# Substitutions at a nanobody interface with a bacterial DUF1844 protein

A helical glutamate stood out in the site modelled on this bacterial DUF1844 domain-containing protein: the starting nanobody (VHH) held it with hydrogen bonds from both backbone and side-chain groups of CDR2. All structures and binding effects described here were inferred by computation, and none was measured.

Target sequence: MAEETPKQQAQATVYELILYAFNLLTGYAWQAMGYVVNPATGKTEVNLEEAKIAIDCADFLAGKLGDHVEPEVRKEVERVLRDLKLNYVSRSAEASKEA

Starting nanobody: QVQLQESGGGLVAAGGSLRLSCAASGNLYRFLVLGWYRQAPGKERELVASIGLLGSTNYADSVKGRFTISRDNAKNTVYLAMASLKPEDTAVYYCAAMALPTPETARKGGLGYQYWGQGTQVTVSS

Here is the predicted structure of the unmutated complex.
């Protein structure tokens, strides 16, 4: 069906905007858990409180996608969230032991 | 581990058409944005067209109405159909991808394009 695509431009829906916001928050969560250097300081900084906020917000946004996206998109979003949540739990357990 | 490989470039007369393809080594559902960039000698690399995960598209003003970006998720391939080619379209064309984040993708580019192909030459003769 996708022959020579005619001249067209499609605008982003709210669901695609949700995916952009999800990408921002989940990227920050990795930084706040210490896996990515802060580009402003050049240092790895850990802020587990902010990581949790970012993950919780990303999770809420993912919940709005529903059947408005293909199942394969939902699987990828869920994988990102699962990896973040597992790493958050691990980092939180280590911080509690050091305290 | 993402690899992008362009094909379909070559020499074409002005007014002609080409279709570029970019094959990805993984599934396209992991990429928030896929795009085509081009760089002519002595110029900065510029966006030609991009397509979002849910189908939104953007085009450079210089190619609107002549170029069309599309994606085939079953074949893990993104396309750039180029029509009414002009000598000014002569450049190396690069496929690029912005992935949903992992620690590796966040380190490589943060919120930018993390993956780039090797490029394919398009030459439009007058």
């Amino acid at each position: 069906m996708a022959e020579e695509t005619p001249k067209q431009q499609a605008q982003a829906t709210v669901y695609e905007l949700i995916l952009y916001a999800f990408n921002l928050l989940t990227g920050y969560a990795w930084q706040a858990m210490g896996y990515v250097v802060n580009p402003a300081t050049g240092k790895t900084e850990v802020n587990l409180e902010e990581a949790k906020i970012a993950i919780d917000c990303a999770d809420f946004l993912a919940g709005k996608l529903g059947d408005h996206v293909e199942p394969e998109v939902r699987k990828e979003v869920e994988r990102v969230l699962r990896d973040l949540k597992l790493n958050y739990v691990s980092r939180s357990a280590e911080a509690s032991k050091e305290a | 581990q993402v690899q992008l490989q362009e094909s379909g470039g070559g020499l074409v007369a002005a007014g002609g058409s080409l279709r570029l393809s970019c094959a990805a080594s993984g599934n396209l559902y992991r990429f928030l944005v896929l795009g085509w960039y081009r760089q002519a000698p002595g110029k900065e690399r510029e966006l030609v067209a991009s397509i979002g995960l849910l189908g939104s598209t953007n085009y450079a003003d210089s190619v609107k109405g002549r170029f069309t970006i599309s994606r085939d998720n079953a074949k893990n391939t993104v396309y750039l159909a180029m029509a009414s080619l002009k000598p000014e379209d002569t450049a190396v064309y690069y496929c690029a991808a912005m992935a949903l984040p992992t620690p590796e993708t966040a380190r490589k580019g943060g919120l930018g394009y993390q993956y780039w192909g090797q490029g394919t030459q398009v030459t439009v003769s007058s």

Numbering runs sequentially along each chain and follows no antibody scheme. The glutamate, target E16, was bonded to binder L53, L54 and S56, while binder T57 and Y59 met the target's N-terminal loop. CDR1 lay against target L19, Y20 and N23 and reached E70, E72 and V73. CDR3 covered the target helix from N23 to W30, along with Y35, V36 and E76. Each mutant was compared with the working design, meaning the best sequence up to that point.

## CDR3 beside the target's aromatic residues

P103→R, in CDR3, was predicted to be beneficial. The proline had rested against target W30 and Y35, and the arginine kept both partners, while binder A106 gained a contact with W30. Arginine can lay its long chain and flat, charged tip along aromatic rings, and removing a proline frees the backbone, so either property may have helped. This mutant became the working design.

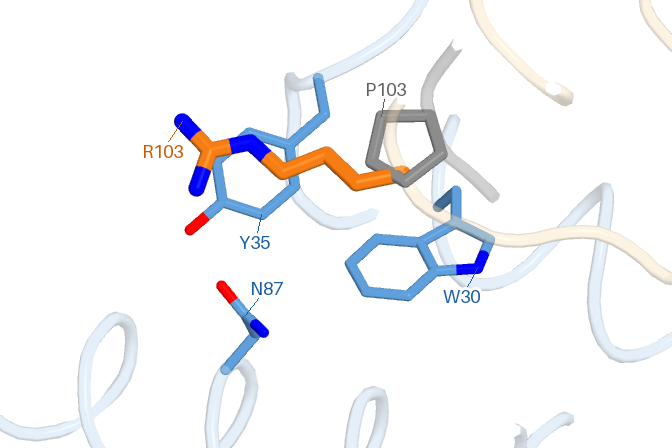
Binder P103→R with target W30, Y35 and N87, showing the old side chain in gray, the new one in orange and target residues in blue. Each close-up shows one of several predicted models, with close polar atoms joined by dashes; some don't hold up in repeat predictions, and the text doesn't count them.

## CDR2 and CDR1 around target E16 and Y20

Predicted affinity fell with S56→N in CDR2. The serine had touched target A12 and hydrogen-bonded to E16 through both backbone and side chain, whereas the asparagine only leaned against E16. The backbone bonds from binder L53 and L54 to E16 also disappeared, as did the main-chain pairing of binder T57 with target A10. The larger amide appeared to unsettle the surrounding loop, and serine was retained.

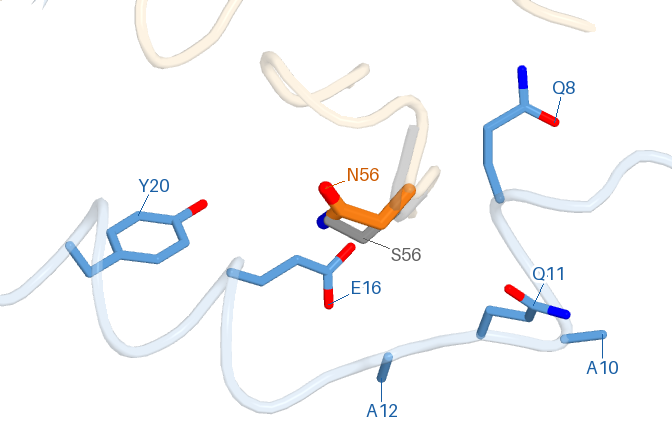
Binder S56→N with target Q8, A10, Q11, A12, E16 and Y20.

The S56→Q mutant was also predicted to bind worse. Glutamine, longer than asparagine by a methylene, did form a hydrogen bond to target E16. However, it lacked the contact with A12, and the same backbone bonds of binder L53, L54 and T57 were lost. A bond to the glutamate was evidently not enough to replace what serine provided, and the substitution was dropped.

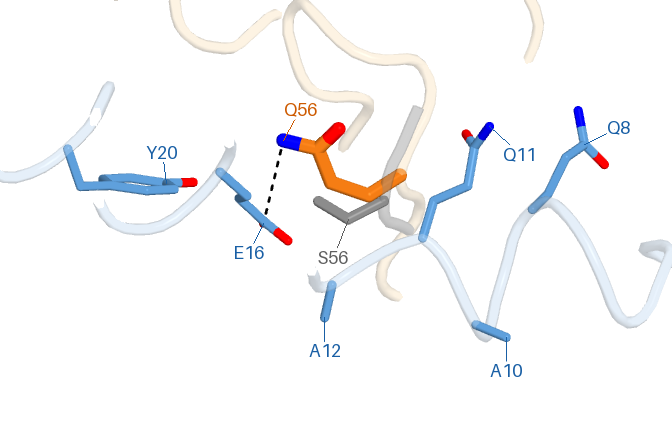
Binder S56→Q with target Q8, A10, Q11, A12, E16 and Y20.

With V33→E in CDR1, predicted affinity rose. In the working design the valine only grazed target Y20, whereas the glutamate formed a hydrogen bond to it. A tyrosine hydroxyl is a good donor for a carboxylate, so the gain plausibly came from turning a marginal nonpolar contact into a specific polar one. E33 was carried forward alongside R103.

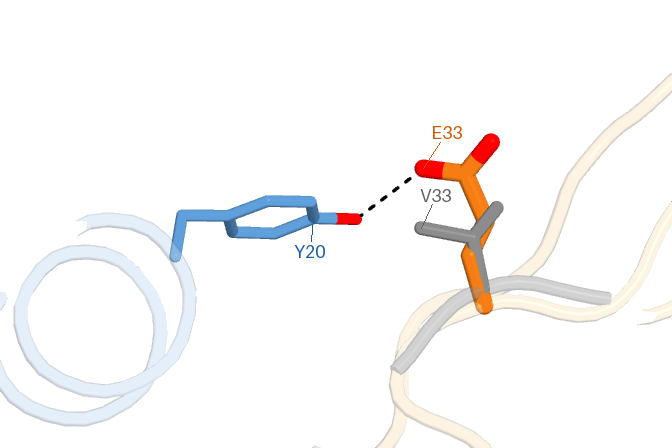
Binder V33→E beside target Y20.

## CDR3 and the target helix bearing N23 and W30

The CDR3 substitution P101→Q was predicted to improve binding. Like the proline, the glutamine lay against target N23, T26 and G27 and made a backbone hydrogen bond to W30. It added a backbone bond to N23, and the backbone of binder A99 now bonded to N23 as well. Proline has no amide hydrogen and restricts loop geometry, so the benefit may have owed more to its removal than to glutamine itself, although no other replacement was tried here. The working design became V33→E + P101→Q + P103→R.

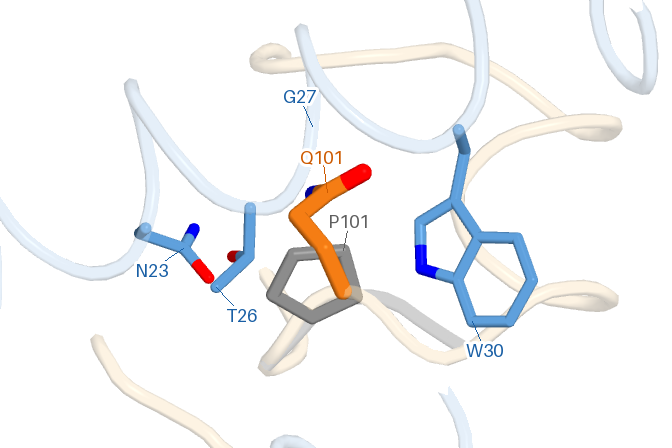
Binder P101→Q with target N23, T26, G27 and W30.

G110→P, further along CDR3, was predicted to be neutral. Neither residue made a lasting contact with the target. Exchanging the most flexible residue for the most constrained can reshape or stiffen a loop, but any such effect brought no evident advantage here, and the glycine stayed.

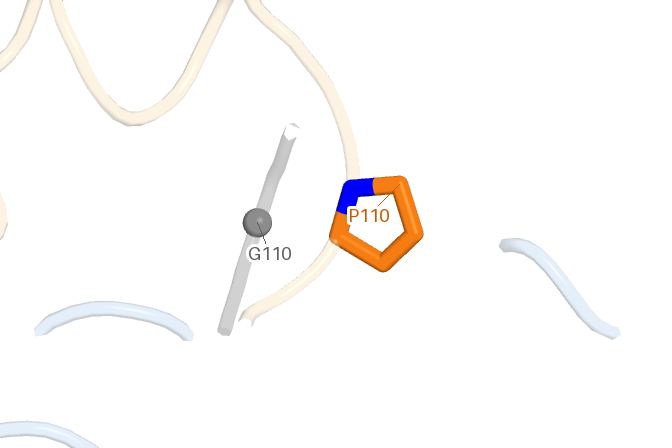
Binder G110→P, with no target residue near enough to be drawn.

A106→F, in the same loop, was predicted to be deleterious. The alanine had sat against target W30, whereas the phenylalanine met G27, Q31 and V36 and gave up the tryptophan. The ring may have been too large for the space that the methyl group occupied, so that reaching more of the target did not amount to a better fit. The mutant was not kept.

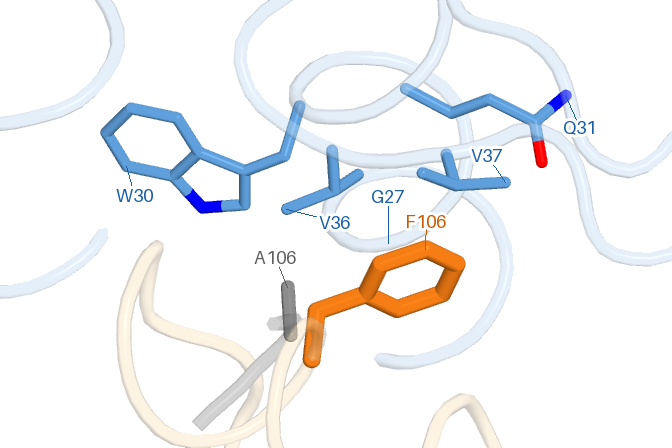
Binder A106→F with target G27, W30, Q31, V36 and V37.

Predicted affinity was essentially unchanged by M98→I, near the base of CDR3. Methionine and isoleucine each made only glancing contact with target N23. The exchange of a flexible hydrophobic side chain for a branched one seemed to matter little at a position so lightly engaged, and M98 remained.

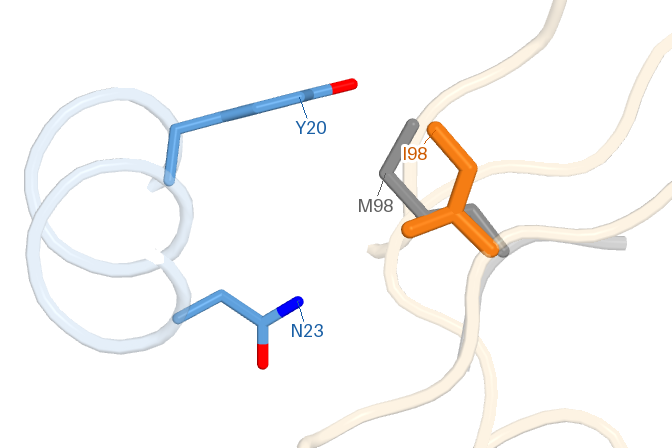
Binder M98→I with target Y20 and N23.

## CDR1 facing target E76 and R79

The CDR1 mutant R30→K was predicted to bind about as well as the working design. The arginine lay against target E76, with the positive charge of target R79 close to its own. Lysine reproduced both the contact and the potential repulsion, as might be expected of another long, basic side chain. The substitution was not adopted.

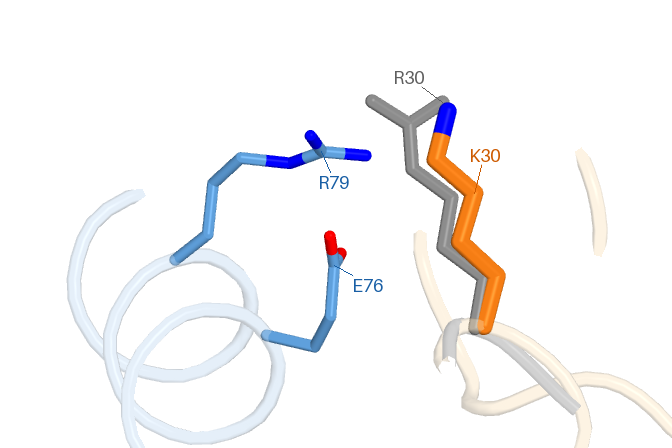
Binder R30→K with target E76 and R79.

R30→H was likewise predicted to be neutral. Histidine, shorter and mostly uncharged at neutral pH, removed the like-charge pairing with target R79 but scarcely reached E76. The two effects may have cancelled, or the position may simply have contributed little; either reading also fits the lysine result. Arginine was kept.

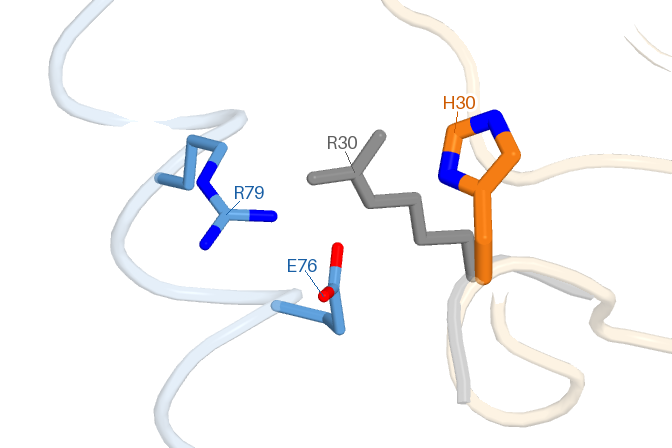
Binder R30→H with target E76 and R79.

## CDR2 along the target's N-terminal region, and the CDR3 flank

G52→K, in CDR2, left predicted affinity about where it was. The glycine had only brushed target E16 and Y20, while the lysine settled against both, and binder L100 gained a contact with target F22. In exchange, binder L53 and L54 lost their backbone bonds to E16, and binder S56 lost its contact with target A12. The new packing seemed to offset these losses without exceeding them, so the working design kept its glycine.

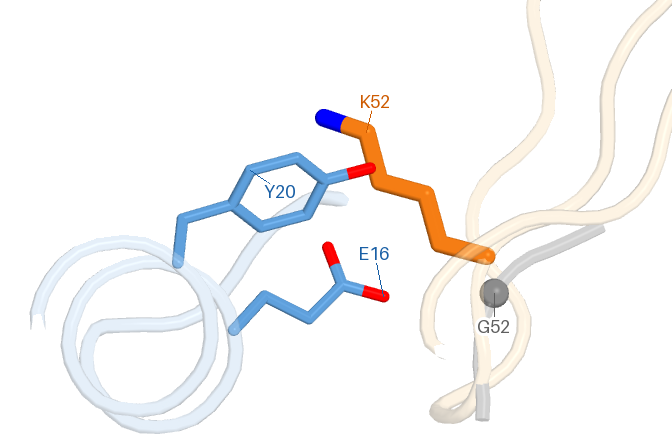
Binder G52→K with target E16 and Y20.

For S56→F, the predicted effect was neutral. Phenylalanine gave up the serine's hydrogen bonds to target E16 and instead lay across Q11, A12 and E16, while binder L53 gained a contact with target L19. Binder T57 lost its bonds to target A10, and binder Y59 no longer touched target Q9. Broader nonpolar contact may have compensated for the missing polar interactions. The mutant was not carried forward.

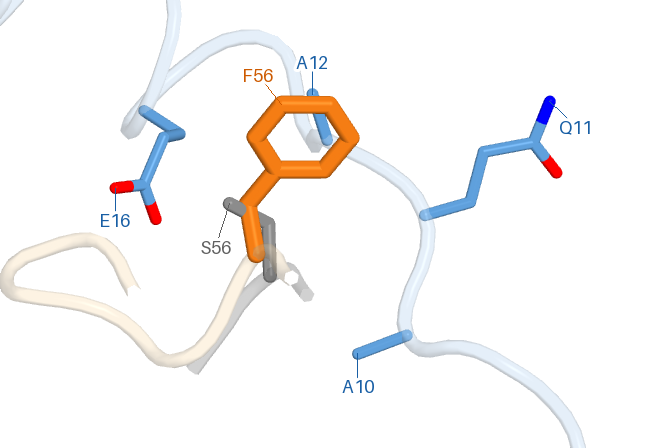
Binder S56→F with target A10, Q11, A12 and E16.

The Y59→Q mutant, altered at the end of CDR2, was predicted to bind neither better nor worse. The tyrosine had rested on target Q8 and Q9 and hydrogen-bonded to the Q8 backbone, whereas the glutamine kept just a faint contact with Q8. The contacts did not explain why this loss was tolerated, though a mobile terminal loop might offer little binding energy. Y59 was retained.

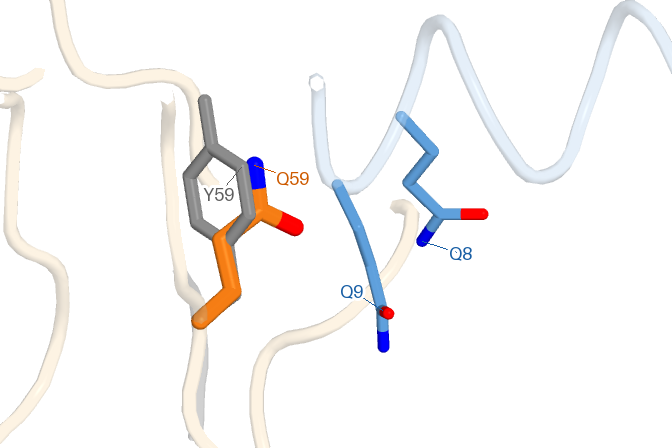
Binder Y59→Q with target Q8 and Q9.

In CDR3, A106→H lowered predicted affinity. Histidine met target G27 and V36 but lost the alanine's contact with W30, much as phenylalanine had. Because a polar ring and a nonpolar ring behaved alike, size or shape was a likelier cause than polarity. Alanine stayed in the working design.

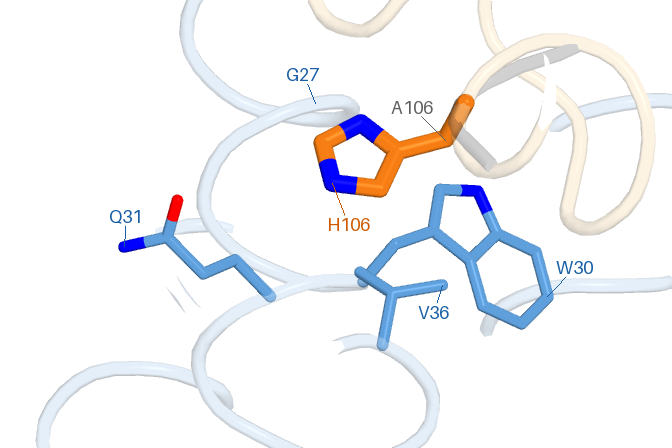
Binder A106→H with target G27, W30, Q31 and V36.

S56→V, in CDR2, was predicted to be neutral. Valine touched target A12 and E16 without hydrogen-bonding to either, and binder L53 gained a contact with target L19. The backbone bonds of binder L53, L54 and T57 were lost just as with asparagine and glutamine, so that loss alone could not explain why the amides fared worse. Valine and phenylalanine both preserved the A12 contact and brought L53 against L19, while the amides did neither, which suggested that nonpolar packing could stand in for part of the polar network. Serine was again retained.

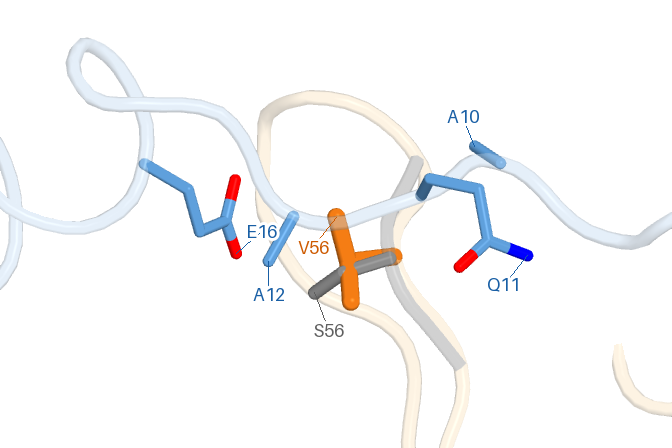
Binder S56→V with target A10, Q11, A12 and E16.

Predicted binding held steady with the neighboring substitution T57→R. The threonine had hydrogen-bonded to the backbone of target Q8 and A10 and paired its own main chain with that of A10. Arginine made none of these bonds and only skimmed target K7. No compensating contact was apparent, which again suggested that the target's N-terminal loop contributed less than its hydrogen bonds implied. The working design was left unchanged.

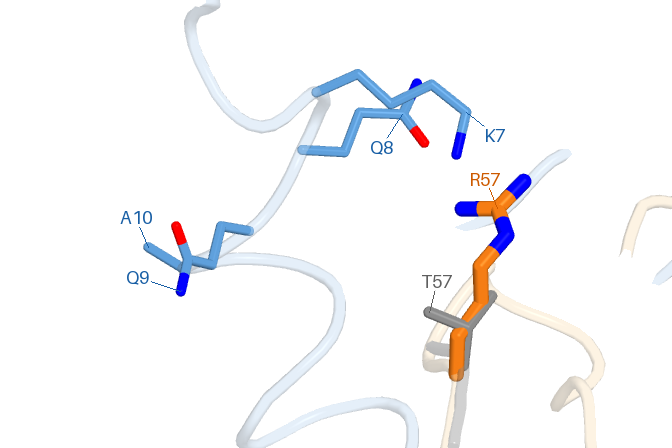
Binder T57→R with target K7, Q8, Q9 and A10.

## The whole interface

The best design overall was V33→E + P101→Q + P103→R. It was predicted to bind far better than the starting nanobody, and its interface was modelled with confidence.

Final nanobody: QVQLQESGGGLVAAGGSLRLSCAASGNLYRFLELGWYRQAPGKERELVASIGLLGSTNYADSVKGRFTISRDNAKNTVYLAMASLKPEDTAVYYCAAMALQTRETARKGGLGYQYWGQGTQVTVSS

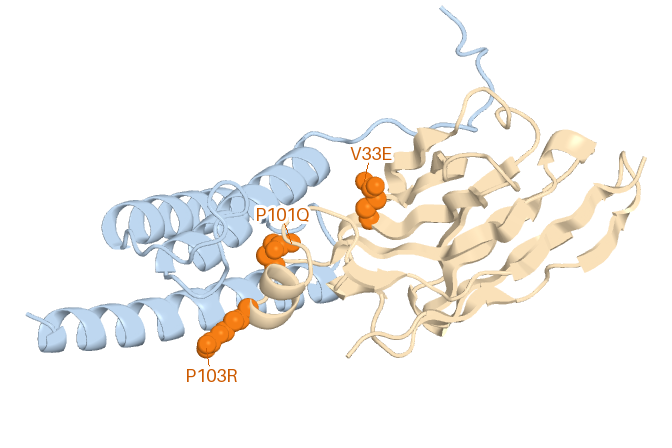
The final complex, with the target in pale blue, the binder in pale orange and the side chains from V33→E + P101→Q + P103→R as orange spheres.

The predictions favored a binder closely fitted to the target surface running from Y20 through N23 to W30 and Y35. On the binder, this meant a hydrogen-bond acceptor, glutamate, at position 33 facing Y20; glutamine in place of proline at 101, with the CDR3 backbone bonded to N23 and W30; and arginine at 103 against W30 and Y35. A small alanine at binder position 106 suited the space beside target W30. Around target E16, serine at binder position 56 supported the CDR2 hydrogen bonds, with valine and phenylalanine predicted to serve about equally well. Binder Y29, L32, L53, L54, L100 and L111 supplied aromatic and aliphatic packing but were never varied.

The predictions disfavored bulky rings at binder position 106 and amide side chains at 56. They were indifferent to the substitutions tried at 30, 52, 57, 59, 98 and 110. Overall, they favored changes that added an interaction while preserving those around it, whereas trading one set of contacts for another brought no predicted gain.